Substitutions in a minibinder against a Bacteroidota acyl-CoA thioester hydrolase

The target is an acyl-CoA thioester hydrolase from Bacteroidota, possibly a single domain of the protein. Its site consists mainly of an exposed beta strand, with a neighboring loop and helix, and the 82-residue minibinder pairs its own first strand with that edge.

Target sequence: MKNLSLRWSDLDANFHLRHSSYYDLAAQERIEILDQYGITIDMMKAQNVGPVLFKEQCEFRREIHLNSKVHIITKLLKMKRDGSFWIIQHEFLSEQDKLHAIIKVEGSWIDTVKRKLARPVPDAILSGLENFPKTEDFEYL

Starting binder sequence: SITEREALQRAVRAAMEDLRELRASKDDGFEMVFFRFNGYYNRPDSPDGDDLRVVTVEVVVFSRGDIERLLDELQRLLDELQ

A model of the two together, with the target as the first chain:
Amino acid sequence: MKNLSLRWSDLDANFHLRHSSYYDLAAQERIEILDQYGITIDMMKAQNVGPVLFKEQCEFRREIHLNSKVHIITKLLKMKRDGSFWIIQHEFLSEQDKLHAIIKVEGSWIDTVKRKLARPVPDAILSGLENFPKTEDFEYL
Amino acid sequence: SITEREALQRAVRAAMEDLRELRASKDDGFEMVFFRFNGYYNRPDSPDGDDLRVVTVEVVVFSRGDIERLLDELQRLLDELQ
């Protein structure tokens, strides 16, 4: 489990992680975990598909500062069985498992050539989501 | 396909639903809750055919006391979009 590497530019005037930076850090973690499960940038380019977000929610509970020992746990909270809609959860946790923030991101997939929602979702994406780590309260939509 | 106005109306309604859900919950352990809603629509006059565009609604809740004020503000926005 790797602690966040924060940059000075990630901080606000009070030396705490800026709210917008939480989303940026979560997005980076999300693409890296997707890659581990076969949903890679190369695959997405080859299949003319990409993610599109409908909703992002962040609940802030404990501030994160430059020297905070915090890591992100990323898991699938919900999905439609055909992979067309998904909700991914990011938990920002201390080494003592204290919750600093929780992000939920809802999205689907876009056909980058037709510029419409991808229907059907490519098999590689469906397989990757089926194998993605899931929350204890995961459920299909 | 839907219009920009319709996409914004949908995003505002989605924001209001999430605020009502937050109001119904008893969880007040948050310092702040930030919601972002993206409403997508198509512009059929694009040279390549349909072109997917987005409008975004952002809502920030600092305390449970904000919820009724924000719901009122979002309702006024919906009324103006009619």
């Amino acid at each position: 489990m790797k602690n966040l590497s924060l940059r000075w530019s990630d901080l606000d005037a009070n030396f705490h992680l800026r709210h917008s930076s939480y989303y940026d850090l979560a997005a980076q973690e999300r693409i890296e975990i997707l890659d581990q499960y076969g949903i890679t940038i190369d695959m997405m380019k080859a299949q003319n598909v990409g993610p599109v977000l409908f909703k992002e929610q962040c609940e802030f509970r404990r501030e994160i500062h430059l020297n905070s020992k915090v890591h992100i746990i990323t898991k699938l909270l919900k999905m439609k069985r055909d992979g067309s809609f998904w909700i991914i959860q990011h938990e920002f946790l201390s080494e003592q498992d204290k919750l600093h923030a929780i992000i939920k991101v809802e999205g689907s997939w876009i056909d980058t050539v037709k510029r419409k929602l991808a229907r059907p979702v490519p098999d590689a994406i469906l397989s990757g989501l089926e194998n993605f780590p899931k929350t204890e309260d995961f459920e299909y939509l | 396909s839907i219009t920009e106005r319709e996409a914004l109306q949908r995003a505002v309604r989605a924001a209001m639903e999430d605020l009502r859900e937050l109001r119904a919950s008893k969880d007040d352990g948050f310092e702040m809750v930030f919601f972002r809603f993206n409403g997508y629509y198509n512009r059929p006059d694009s040279p390549d055919g349909d072109d997917l565009r987005v409008v975004t609604v952002e809502v920030v809740v600092f305390s449970r006391g904000d919820i009724e004020r924000l719901l009122d503000e979002l309702q006024r926005l919906l009324d103006e979009l009619q």

Every structure described here, and every gain, loss or lack of change, is a computational estimate and not a measurement. Each candidate is compared with its parent, the best design up to that point.

1. Y40->Q is predicted to bind worse than the starting design. On the binder's first strand, Y40 lies against target V52, L53 and F54 and hydrogen-bonds to the backbone of target L53. The glutamine variant cannot be placed reliably, so its contacts are unknown, but it probably lacks the broad surface that this hydrophobic patch suits.

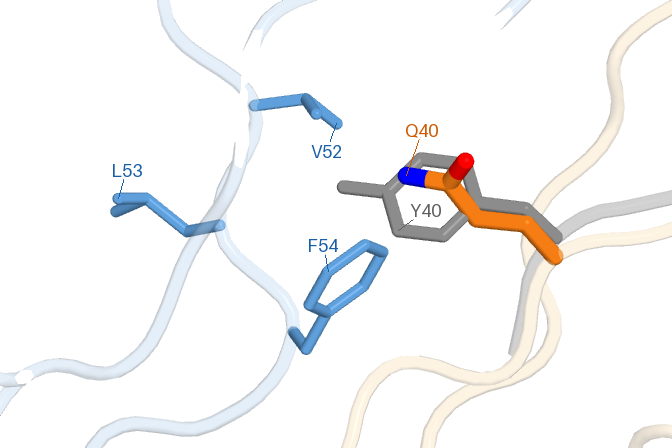
Y40->Q, with the old side chain in gray, the new one in orange and target V52, L53 and F54 in blue. Here and below, any dashes link polar atoms that lie close in one sampled model; a bond that most other predictions lack is treated as absent in the text.

2. F35->L is predicted to be neutral, and the parent stays. Both side chains rest on target Q57 from the first strand, which suggests that this contact does not require an aromatic ring.

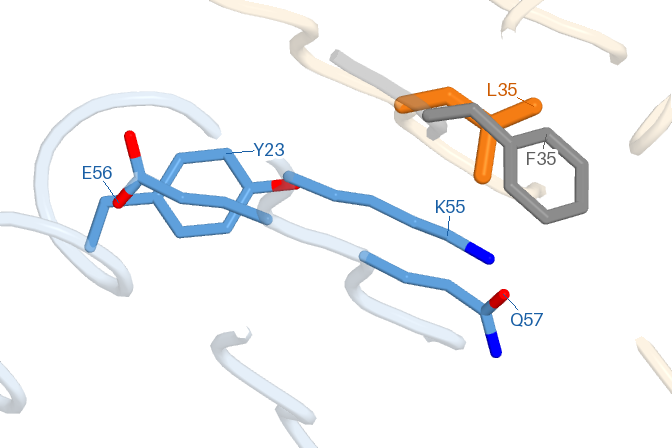
F35->L with target Y23, K55, E56 and Q57.

3. L52->F leaves predicted binding about the same and is not kept. This position on the binder's second strand meets target I110 with either side chain, and the larger one finds no additional partner.

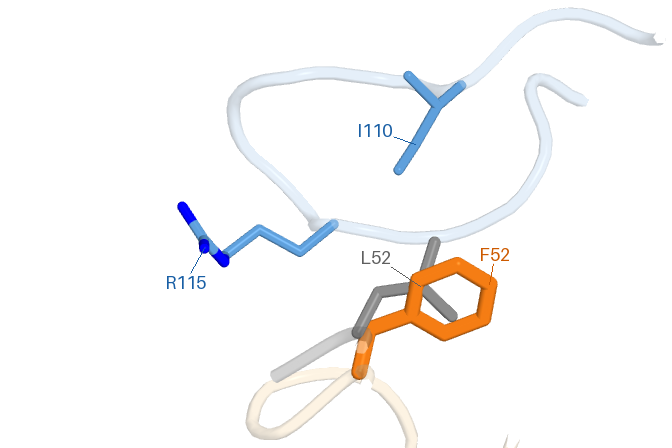
L52->F near target I110 and R115.

4. F30->Q is disfavored by the calculation. Binder F30, in the loop before the first strand, only grazes target F60 and R61, yet the variant has no dependable modelled binding mode. Such light contacts do not explain the loss; the ring may help to shape the loop.

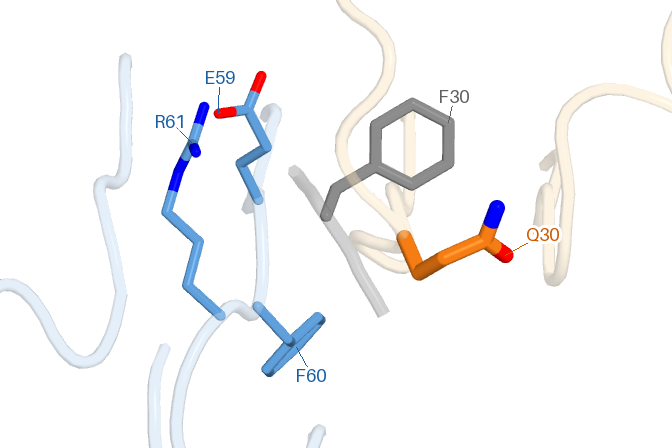
F30->Q laid onto the parent's pose, with target E59, F60 and R61.

5. For E31->R/N38->G, the predicted effect is negative. In the parent's first strand, E31 pairs with the backbone of target F60 and leans on target R61, close to the like charge of target E63. Binder N38 pairs with and touches target F54, and hydrogen-bonds to the backbone of target L53. The variant's placement is uncertain. Removing the asparagine side chain is a plausible cost, but this comparison cannot separate the substitutions.

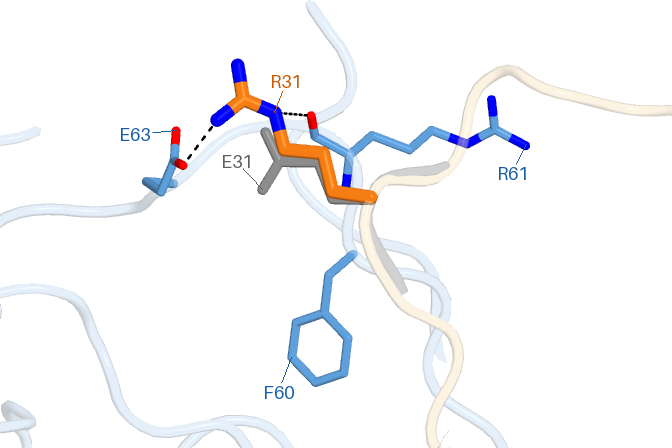
E31->R with target F60, R61 and E63.

6. F34->H brings a large predicted gain and becomes the parent. Midway along the binder's first strand, phenylalanine sits against target Y23 while its backbone pairs with target C58. Histidine keeps both contacts and adds a side-chain hydrogen bond to target Y23. The likely advantage is a ring that can both cover the tyrosine and engage its hydroxyl.

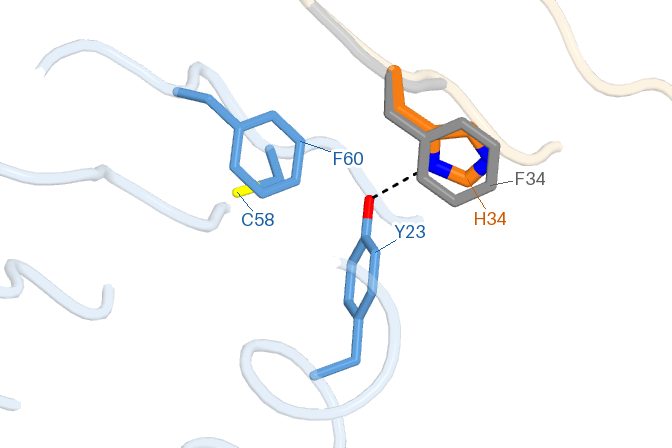
F34->H among target Y23, C58 and F60.

7. N38->Y is predicted to be beneficial and is carried forward. Backbone pairing with target F54 persists, while the asparagine's hydrogen bond to the target L53 backbone is lost. In exchange, tyrosine spreads across target L53, F54 and E56 and hydrogen-bonds to that glutamate. A large ring with a polar tip appears to suit this partly hydrophobic, partly charged surface.

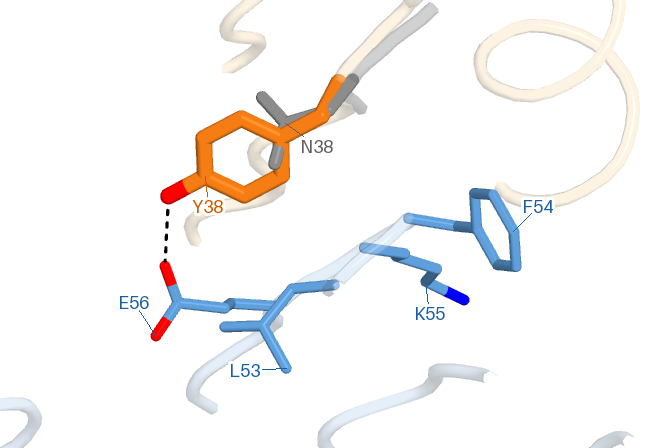
N38->Y beside target L53, F54, K55 and E56.

8. Y38->G is predicted to bind far worse, so tyrosine stays. Glycine retains the backbone hydrogen bond to target F54 but gives up all side-chain contact with target L53, F54 and E56. Strand pairing alone seems a poor replacement, and glycine's flexibility may also loosen the strand.

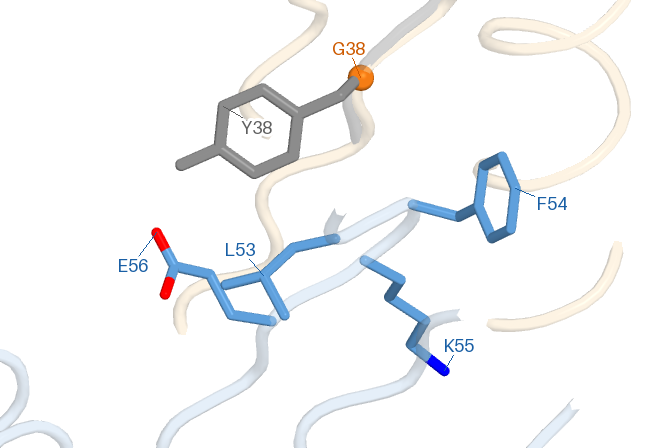
Y38->G beside target L53, F54, K55 and E56.

9. E31->R/F35->W is favored by the calculation, and both substitutions enter the parent. Binder R31 keeps the contacts with target F60 and R61 and replaces a like-charge approach to target E63 with a salt bridge. Binder W35 rests on target Q57, as phenylalanine does. Elsewhere, binder D18 gains packing against target K55, and binder V33 against target Q57. The charge reversal is an appealing explanation, although neither substitution is tested alone.

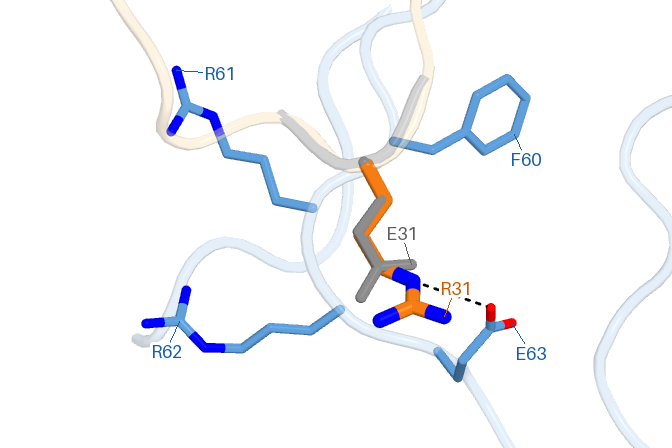
E31->R with target F60, R61, R62 and E63.

10. M32->V gives a predicted loss and is dropped. Either residue at this first-strand position touches target H19 and F60 and pairs with the latter's backbone, while binder D18 loses its packing on target K55 in the variant. The local contacts do not account for the result, though the long, flexible methionine may fit the space better than a short, branched side chain.

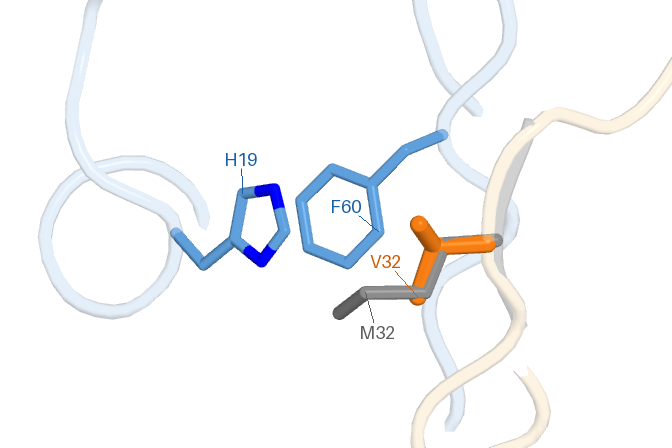
M32->V with target H19 and F60.

11. D27->W/R36->G is predicted to be strongly deleterious. In the binder's loop, D27 forms a salt bridge with target R61 despite lying near target E59, whereas tryptophan merely brushes that glutamate. On the strand, G36 keeps the backbone pairing with target E56 but loses arginine's salt bridge to it. Binder Y38 gains contact with target K55. The lost charge pairs and a more flexible strand could all contribute, in unknown shares.

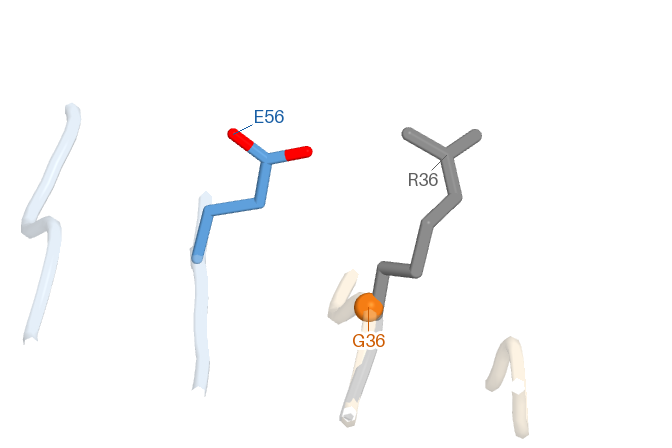
R36->G opposite target E56.

12. R31->K/R36->F makes no appreciable predicted difference, and the parent is retained. Lysine preserves the salt bridge to target E63 and also packs against it. Phenylalanine gives up the salt bridge to target E56 but keeps the backbone pairing and reaches target Y23. Binder W35 and Y38 now touch target K55, and binder D50 touches target R115. New packing may offset the lost charge pair, so arginine at binder position 36 appears replaceable in this combination.

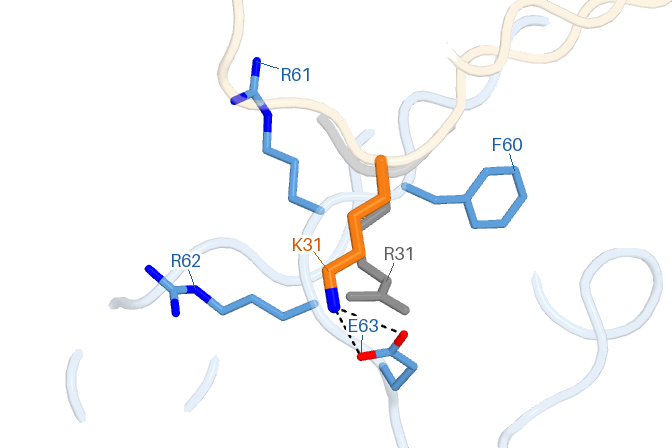
R31->K with target F60, R61, R62 and E63.

13. With V33->E, the predicted effect is strongly negative. The valine, on the first strand, lies against target Q57 and E59. Glutamate hydrogen-bonds to the former and still touches the latter, but this brings two negative charges together. Packing on target K55 also shifts from binder D18 to W35. Repulsion probably outweighs the new hydrogen bond, and glutamate is a poorer strand former than valine.

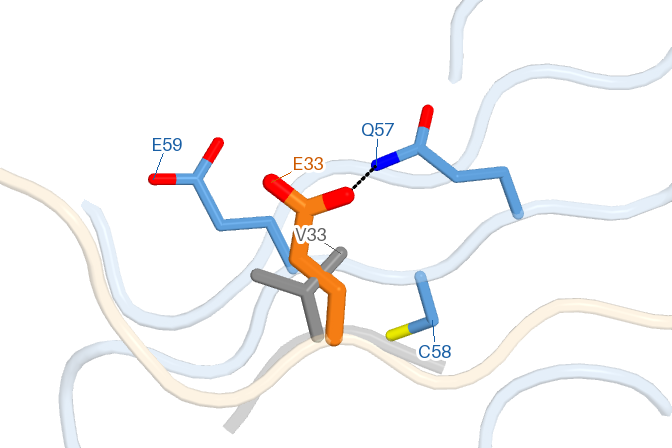
V33->E across from target Q57, C58 and E59.

14. M32->Y/W35->M is predicted to bind worse than the parent. Binder Y32 keeps methionine's contacts with target H19 and F60 and adds a hydrogen bond to the histidine, while binder M35 still meets target Q57. The contacts offer no clear cause, and either substitution could be responsible. An added hydrogen bond does not guarantee a better design.

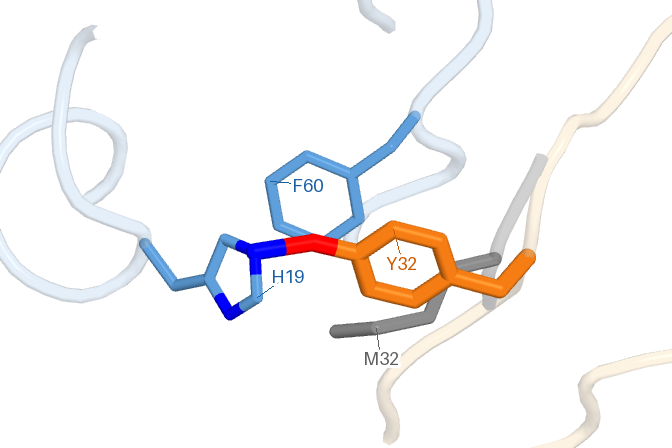
M32->Y with target H19 and F60.

15. D18->S is neutral in the calculation and is not adopted. From the binder's first helix, aspartate touches target K55 and forms a salt bridge with it; serine makes a hydrogen bond instead. Target Q57 gains a hydrogen bond from binder W35 and loses contact with binder V33. A small polar partner for the lysine seems sufficient here.

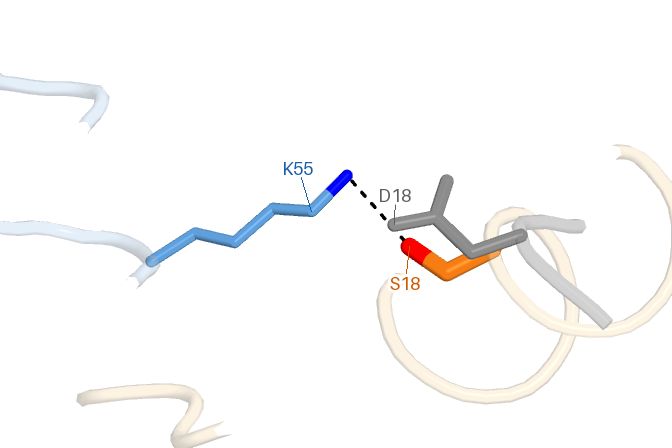
D18->S near target K55.

16. F30->Y produces neither a predicted gain nor a loss, so phenylalanine remains. Both rings only skim target F60 and R61. Taken with the glutamine variant, this suggests that an aromatic residue is useful in the binder's loop for reasons other than direct contact.

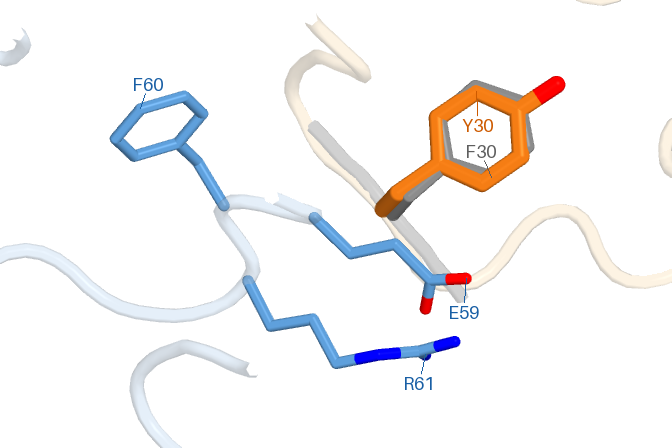
F30->Y with target E59, F60 and R61.

17. D18->S/V33->I is predicted to bind about as well as the parent and is not carried forward. Serine again trades the salt bridge with target K55 for a hydrogen bond. Isoleucine touches target E59 but not Q57, which now hydrogen-bonds to binder W35. Another uncharged, beta-branched residue thus appears acceptable at binder position 33.

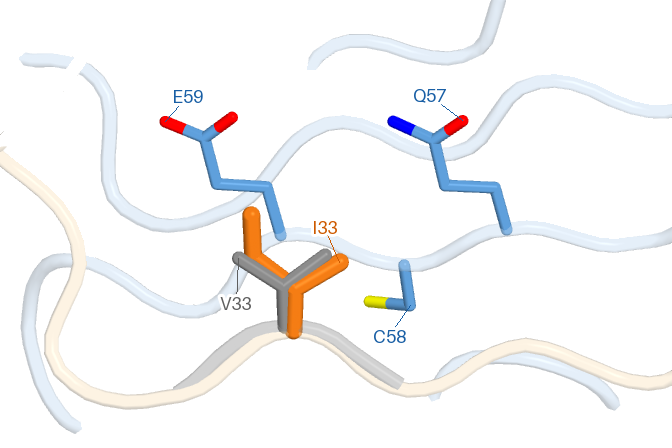
V33->I across from target Q57, C58 and E59.

18. F37->K is heavily disfavored by the calculation. On the first strand, phenylalanine lies along target K55, whose long hydrocarbon stem can support a ring. Lysine keeps the contact but sets one positive charge beside another, the likely source of the penalty. Target Q57 again exchanges contact with binder V33 for a hydrogen bond with binder W35.

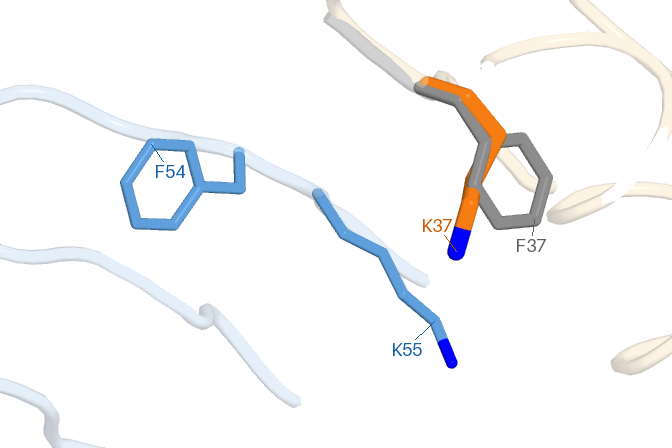
F37->K with target F54 and K55.

The best design overall is candidate 9. It carries E31->R/F34->H/F35->W/N38->Y, has a confidently modelled interface, and is predicted to bind far better than the start.

Final binder sequence: SITEREALQRAVRAAMEDLRELRASKDDGFRMVHWRFYGYYNRPDSPDGDDLRVVTVEVVVFSRGDIERLLDELQRLLDELQ

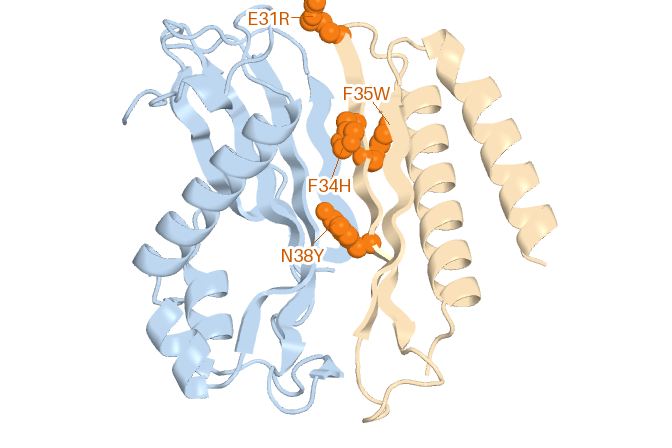
The final complex, with the target in pale blue, the binder in pale orange and the side chains that differ from the start as orange spheres.

The predictions favor a binder strand whose positions 31, 32, 34, 36 and 38 pair with the target backbone from F54 to F60. The clearest side-chain preferences are for rings that both pack and hydrogen-bond: binder H34 at target Y23, binder Y38 over target L53, F54 and E56, and binder Y40 on the patch from target V52 to F54. They also favor methionine at binder position 32, an uncharged branched residue at 33, phenylalanine at 37 and an aromatic residue at 30. A positive charge at binder position 31, facing target E63, looks suitable, although the evidence comes only from paired substitutions. Binder positions 18, 35 and 52 tolerate some variation, and 36 appears to accept either a salt bridge or aromatic packing.

The changes to avoid, according to the predictions, are a negative charge at binder position 33 beside target E59, a positive charge at binder position 37 beside target K55, glutamine in place of the binder's rings at 30 or 40, and glycine in the pairing strand, most clearly at 38.